Client: The target is an acyl carrier protein from Roseobacteraceae: MMEKRVKEWMISYIASVLDCEAETIEADATFDILGLDSVEAVIMAGLMEEEFRVAIDPLELYENPSIAAFAAHFVKQHAQTGSEAGTPA

My starting binder is a nanobody, numbered sequentially along its chain: QVQLQESGGGLVQPGGSLRLSCAASGSDSSIALMGWYRQAPGKQRELVAAIFSSGRTVYADSVKGRFTISRDNAKNTVYLQMNSLKPEDTAVYYCTAVLRGPPIAYWGQGTQVTVSS

Predicted complex (target, then binder):
Amino acid sequence: MMEKRVKEWMISYIASVLDCEAETIEADATFDILGLDSVEAVIMAGLMEEEFRVAIDPLELYENPSIAAFAAHFVKQHAQTGSEAGTPA
Amino acid sequence: QVQLQESGGGLVQPGGSLRLSCAASGSDSSIALMGWYRQAPGKQRELVAAIFSSGRTVYADSVKGRFTISRDNAKNTVYLQMNSLKPEDTAVYYCTAVLRGPPIAYWGQGTQVTVSS
């Protein structure tokens, strides 16, 4: 499922850049509570643009400021423009 | 499998300049992002600057206008030109690279930058 893939990607990135365990990352916490400042969130969105081949407006992060909220938004906003076939694997 | 080798740190007076370099080696994997973080004693590590493979750059507010990040694709090397250095810039500076796919960050060992009169 695309939403789960996006959440897992974000958790992996945030855990790696913050040097903490993935299981300590609360998907419902806001990015600032997780320790990701606004500039770091913009970097994450830029990496997601390249990974998922979509355009992300920084306002999307502001309006959906947690992993769970952003992943849900991402699927609604972007997954339909990518491909119906999705990722077969 | 990516190895990062930093250089260019040192001691400089306030208002001075330094240029950091970081070469990536050990893989032909596509590097989506290269960048610099820093950590001062008693502080959390913070972003300084990053550059995407596209050439797009991002800077922390505290360094905008003073620091410039650039990338030499032929050498797989990222640079940080640091001008108008302040004592507040004193930190260990870490190079990072993020690969495409699983977004795992690789880190250099760090290079000390000290700005003191």

Where does it sit?

Consultant: On a mostly helical surface. The target's Val39, Ile43 and Leu47 form a hydrophobic strip bordered by Glu40, Glu49, Glu50 and Glu51, and a neighbouring helix presents Trp9, Ser12, Tyr13, Ser16 and Val17. No binder here has been made or tested, so all structures and binding effects are predictions.

Client: Do valine 58 to tryptophan and alanine 105 to leucine together favour complex formation?

Consultant: They are predicted to. In CDR2, Trp58 adds the target's Val39 to valine's contact with Ile43. In CDR3, Leu105 keeps a backbone hydrogen bond to the target's Ser16 and reaches Val17. Larger side chains probably cover more hydrophobic surface, though neither mutation can be credited alone. This becomes the current lead.

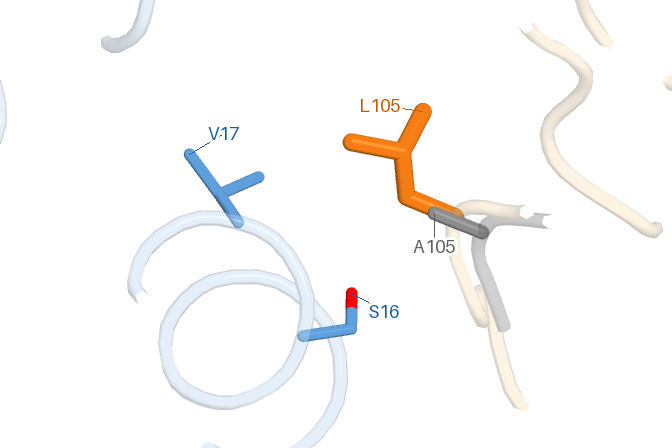
Alanine 105 to leucine beside Ser16 and Val17, with the old side chain gray, the new one orange and target residues blue. In every panel, a dashed line is a polar contact in that particular model; only those that persist from model to model count as bonds in the text.

Client: What happens to binding with arginine 56 to asparagine plus arginine 100 to histidine?

Consultant: It likely goes down. Arg56, in CDR2, forms salt bridges with the target's Glu49 and Glu50 and hydrogen bonds to Gly46's backbone; asparagine holds none of these. CDR3 position 100 is peripheral either way. Removing two positive charges beside an acidic patch is the probable cost.

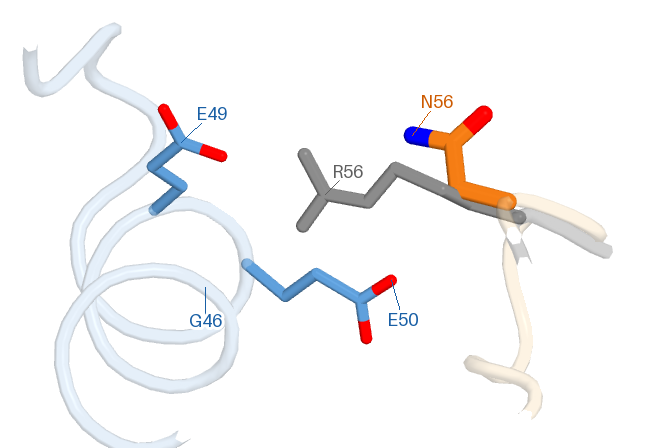
Arginine 56 to asparagine, with the target's Gly46, Glu49 and Glu50.

Client: I'm considering ordering leucine 105 to methionine. Does it bind better or worse than the current lead?

Consultant: About the same, by prediction. Methionine keeps the contacts with the target's Ser16 and Val17, so either flexible hydrophobic side chain seems to serve. Leucine stays.

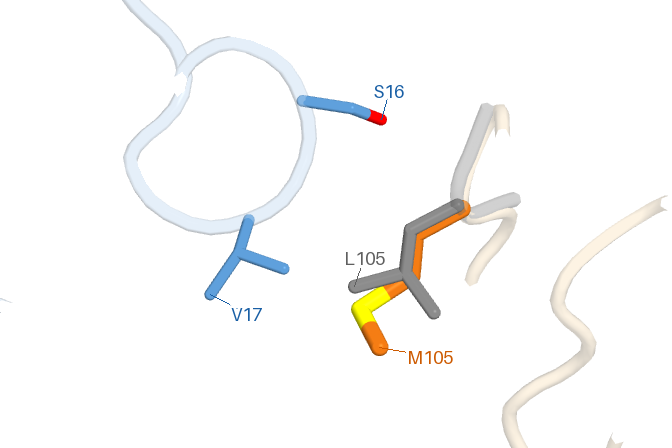
Leucine 105 to methionine, with the target's Ser16 and Val17.

Client: If I drop tryptophan 58 to tyrosine, would I miss a better binder?

Consultant: Yes, it is predicted to bind better. Tyr58 keeps the target's Val39 and Ile43 and adds Val42, while the binder's Leu33 regains contact with Ile43. The smaller ring may fit this strip more comfortably. Tyr58 joins the current lead.

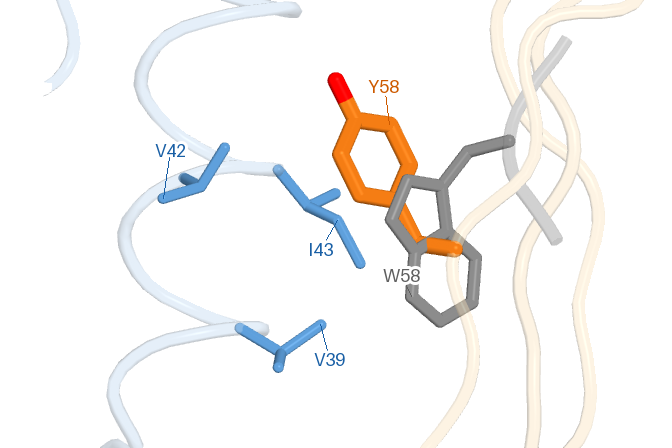
Tryptophan 58 to tyrosine, with the target's Val39, Val42 and Ile43.

Client: Is alanine 32 to arginine expected to increase affinity?

Consultant: Yes, an increase is expected. Alanine, in CDR1, only grazes the target's Leu47 and Glu50. Arginine lies against Leu47 and forms a salt bridge with Glu51, its long stem and charged tip suiting a boundary between hydrophobic and acidic surface. It is carried forward.

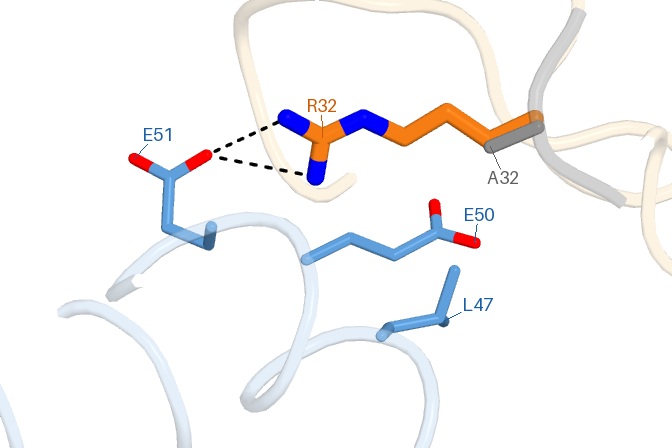
Alanine 32 to arginine, with the target's Leu47, Glu50 and Glu51.

Client: Is proline 103 to leucine with leucine 105 to tyrosine worth pursuing?

Consultant: No, predicted binding is far worse. Leu103, in CDR3, still touches the target's Trp9 and Tyr13 but loses proline's backbone hydrogen bond with Tyr13. Tyr105 gains a hydrogen bond to Tyr13, yet the binder's Ile104 and Trp107 lose contacts with Ser16. The bulkier pair may unsettle the loop.

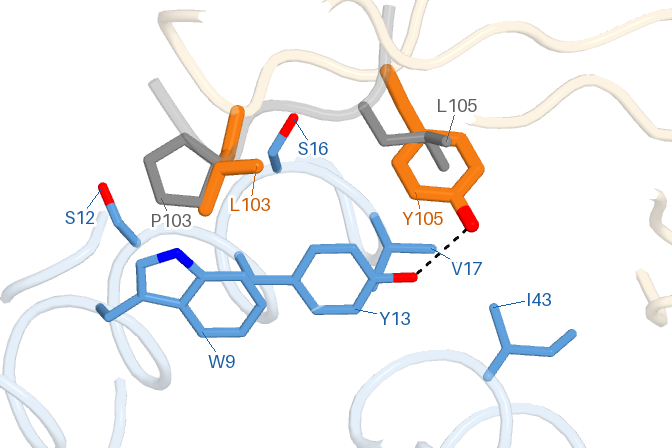
Proline 103 to leucine and leucine 105 to tyrosine, with the target's Trp9, Tyr13, Ser16 and Val17.

Client: Does tyrosine 59 to phenylalanine favour or disfavour the complex?

Consultant: Neither, in the model. This CDR2 position only brushes the target's Val39, with or without the hydroxyl. Tyrosine stays.

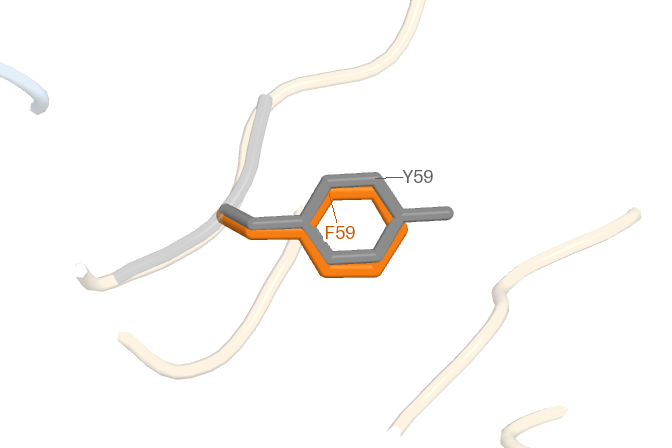
Tyrosine 59 to phenylalanine, with no target residue near enough to draw.

Client: How does binding respond to phenylalanine 52 to lysine plus proline 103 to tyrosine?

Consultant: It likely falls sharply, and no reliable bound arrangement emerges. In the current lead, CDR2's Phe52 covers the target's Ile43, Gly46, Leu47 and Glu50, while Pro103 rests on Trp9. Burying a charge or crowding CDR3 could each be responsible.

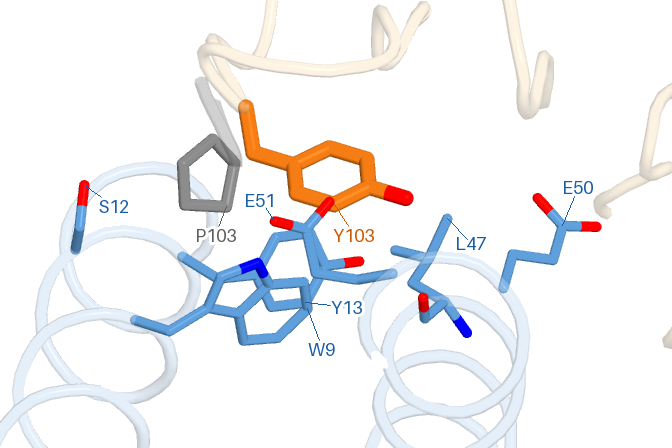
Proline 103 to tyrosine, laid onto the earlier design's pose, with the target's Trp9, Ser12 and Tyr13.

Client: Would a variant with leucine 33 to isoleucine and glycine 101 to asparagine bind better or worse?

Consultant: Far worse, the prediction says. Leu33, in CDR1, spans the target's Ile43 and Leu47; isoleucine keeps only Leu47. Asn101 loses glycine's faint contact with Glu51, and the binder's Pro103 loses its bond with Tyr13. Altered branching or a less accommodating CDR3 backbone might explain it.

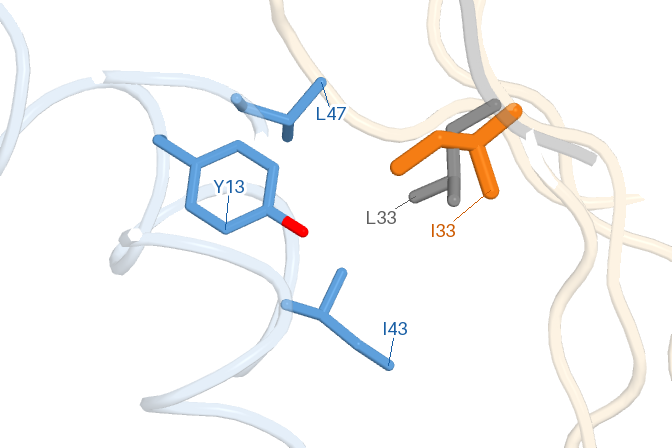
Leucine 33 to isoleucine, with the target's Tyr13, Ile43 and Leu47.

Client: Would skipping isoleucine 104 to asparagine cost me a better binder?

Consultant: No, binding is predicted to decline. Ile104, in CDR3, sits against the target's Ser16, which asparagine scarcely reaches, and the neighbouring backbone bond with Tyr13 disappears. Isoleucine may help seat the loop.

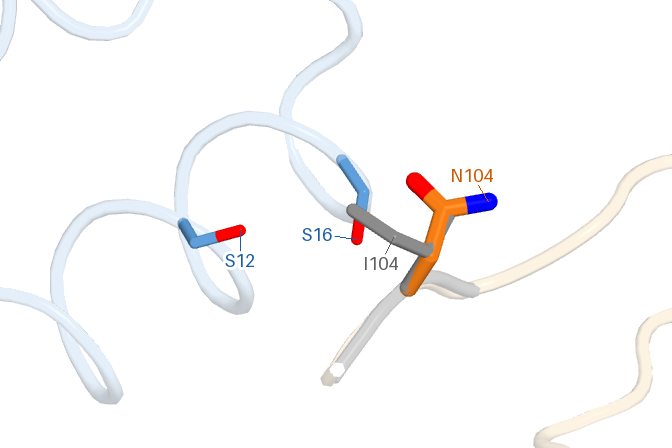
Isoleucine 104 to asparagine, with the target's Ser12 and Ser16.

Client: Should tyrosine 59 to proline raise affinity?

Consultant: No change is expected. Even without the aromatic ring, the marginal contact with the target's Val39 remains. The current lead stands.

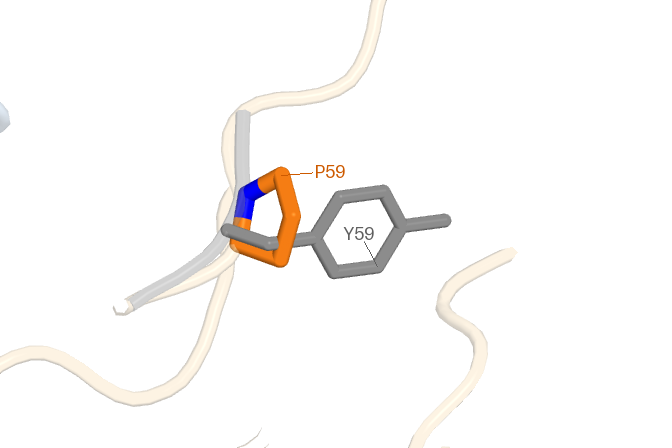
Tyrosine 59 to proline, with no target residue near enough to draw.

Client: Is leucine 33 to glycine worth following up?

Consultant: No, it is predicted to bind far worse. Glycine gives up both the target's Ile43 and Leu47, probably leaving a hole in the hydrophobic centre. This lone mutation shows how much the model depends on Leu33.

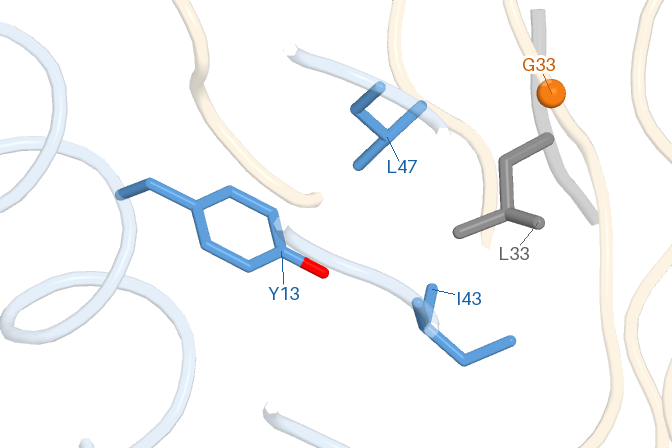
Leucine 33 to glycine, with the target's Tyr13, Ile43 and Leu47.

Client: Is complex formation favoured by alanine 50 to leucine?

Consultant: It is strongly disfavoured in the prediction, with no trustworthy placement on the target. Ala50, in CDR2, makes only glancing contact with the target's Ile43, but that need not mean spare room. Leucine probably crowds the interface.

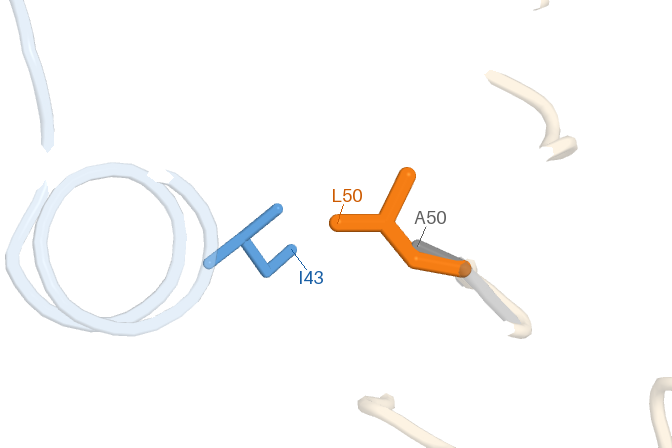
Alanine 50 to leucine, laid onto the earlier design's pose, with the target's Ile43.

Client: What does proline 103 to valine do to binding?

Consultant: It likely goes down. Valine touches the target's Trp9 and Tyr13 but, like leucine, lacks the backbone bond with Tyr13. Proline's ring may hold CDR3 in a shape that hydrophobic contact alone cannot maintain.

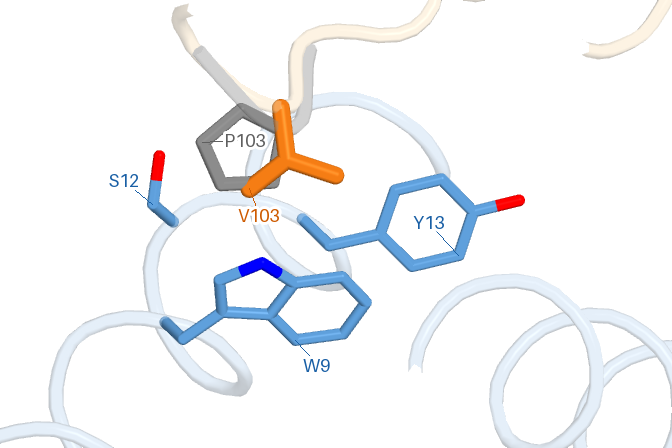
Proline 103 to valine, with the target's Trp9, Ser12 and Tyr13.

Client: Before I order arginine 32 to serine with valine 98 to isoleucine, is it better or worse than the current lead?

Consultant: Worse; predicted binding drops. Ser32 hydrogen bonds to the target's Glu50 but surrenders the Glu51 salt bridge and Leu47 packing. Ile98, in CDR3, adds the target's Tyr13 to its Leu47 contact, while the binder's Leu33 and Phe52 each lose a hydrophobic contact. Losing arginine plausibly contributes, but the mutations can't be separated.

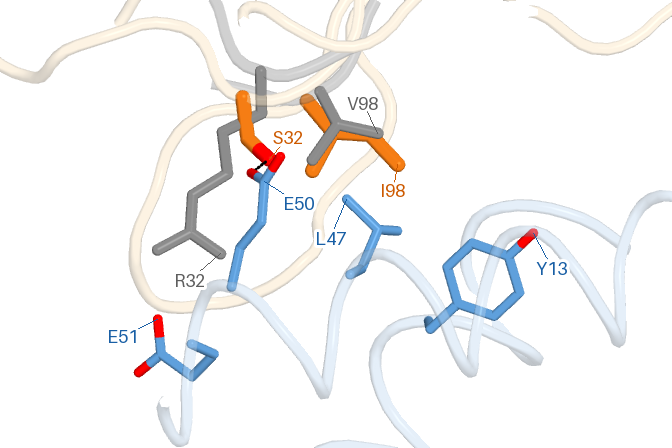
Arginine 32 to serine and valine 98 to isoleucine, with the target's Tyr13, Leu47, Glu50 and Glu51.

Client: I'm tempted to drop arginine 32 to serine with leucine 105 to glutamine. Would I miss a better binder?

Consultant: No, a large decline is predicted. Ser32 makes the same exchange, and Gln105 keeps its backbone bond to the target's Ser16 but stops packing on Ser16 and Val17. New hydrogen bonds to Glu50 and Glu51 apparently cannot replace the lost packing and charge pairing.

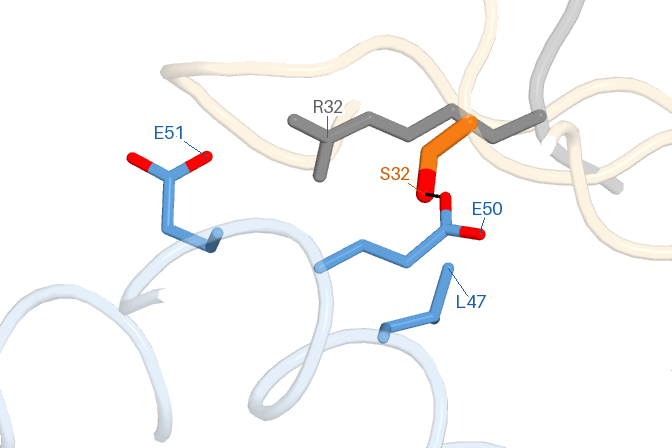
Arginine 32 to serine, with the target's Leu47, Glu50 and Glu51.

Client: Do you expect higher affinity from tyrosine 59 to arginine?

Consultant: No, I expect no change. Arginine also just skims the target's Val39 and finds no acidic partner, so positive charge seems useful only where it reaches one. Tyrosine stays.

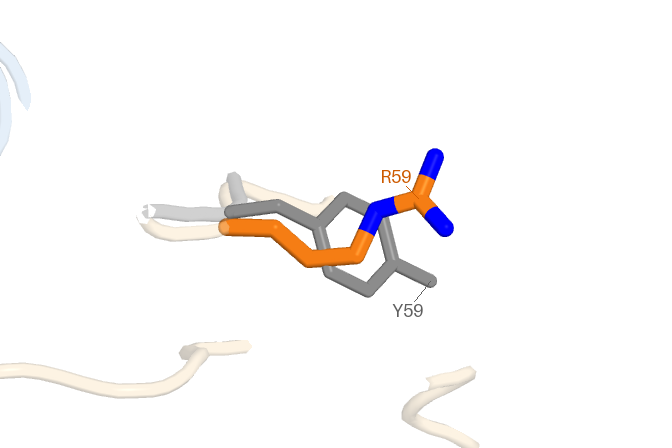
Tyrosine 59 to arginine, with no target residue near enough to draw.

Client: Which design is best overall?

Consultant: The one carrying Arg32, Tyr58 and Leu105, which has a confidently modelled interface and is predicted to bind far better than the start: QVQLQESGGGLVQPGGSLRLSCAASGSDSSIRLMGWYRQAPGKQRELVAAIFSSGRTYYADSVKGRFTISRDNAKNTVYLQMNSLKPEDTAVYYCTAVLRGPPILYWGQGTQVTVSS

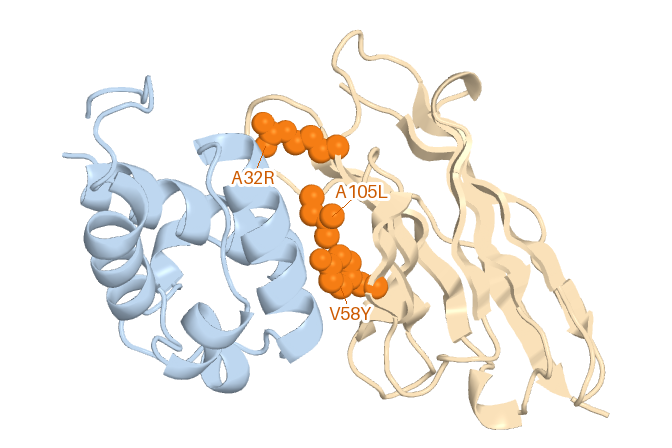
The final complex, with the target pale blue, the binder pale orange and side chains that differ from the start as orange spheres.

Client: So what does this target want from a binder?

Consultant: The predictions favour close hydrophobic coverage of its Val39, Val42, Ile43 and Leu47, supplied by the binder's Leu33, Phe52, Tyr58, Val98 and framework Leu47, with position 50 kept small. At the acidic rim, they favour arginines at 32 and 56, reaching the target's Glu51 and Glu49. Framework Tyr37 and Arg45 also pair with its Glu40 and Asp19, though neither was varied.

Against the target's Trp9, Tyr13, Ser16 and Val17, they favour Pro103, Ile104 and leucine or methionine at 105, backed by Trp107. Position 59 tolerates every replacement tried. The changes to avoid are emptying position 33, enlarging 50, replacing Pro103, and putting polar side chains where hydrophobic ones meet the target.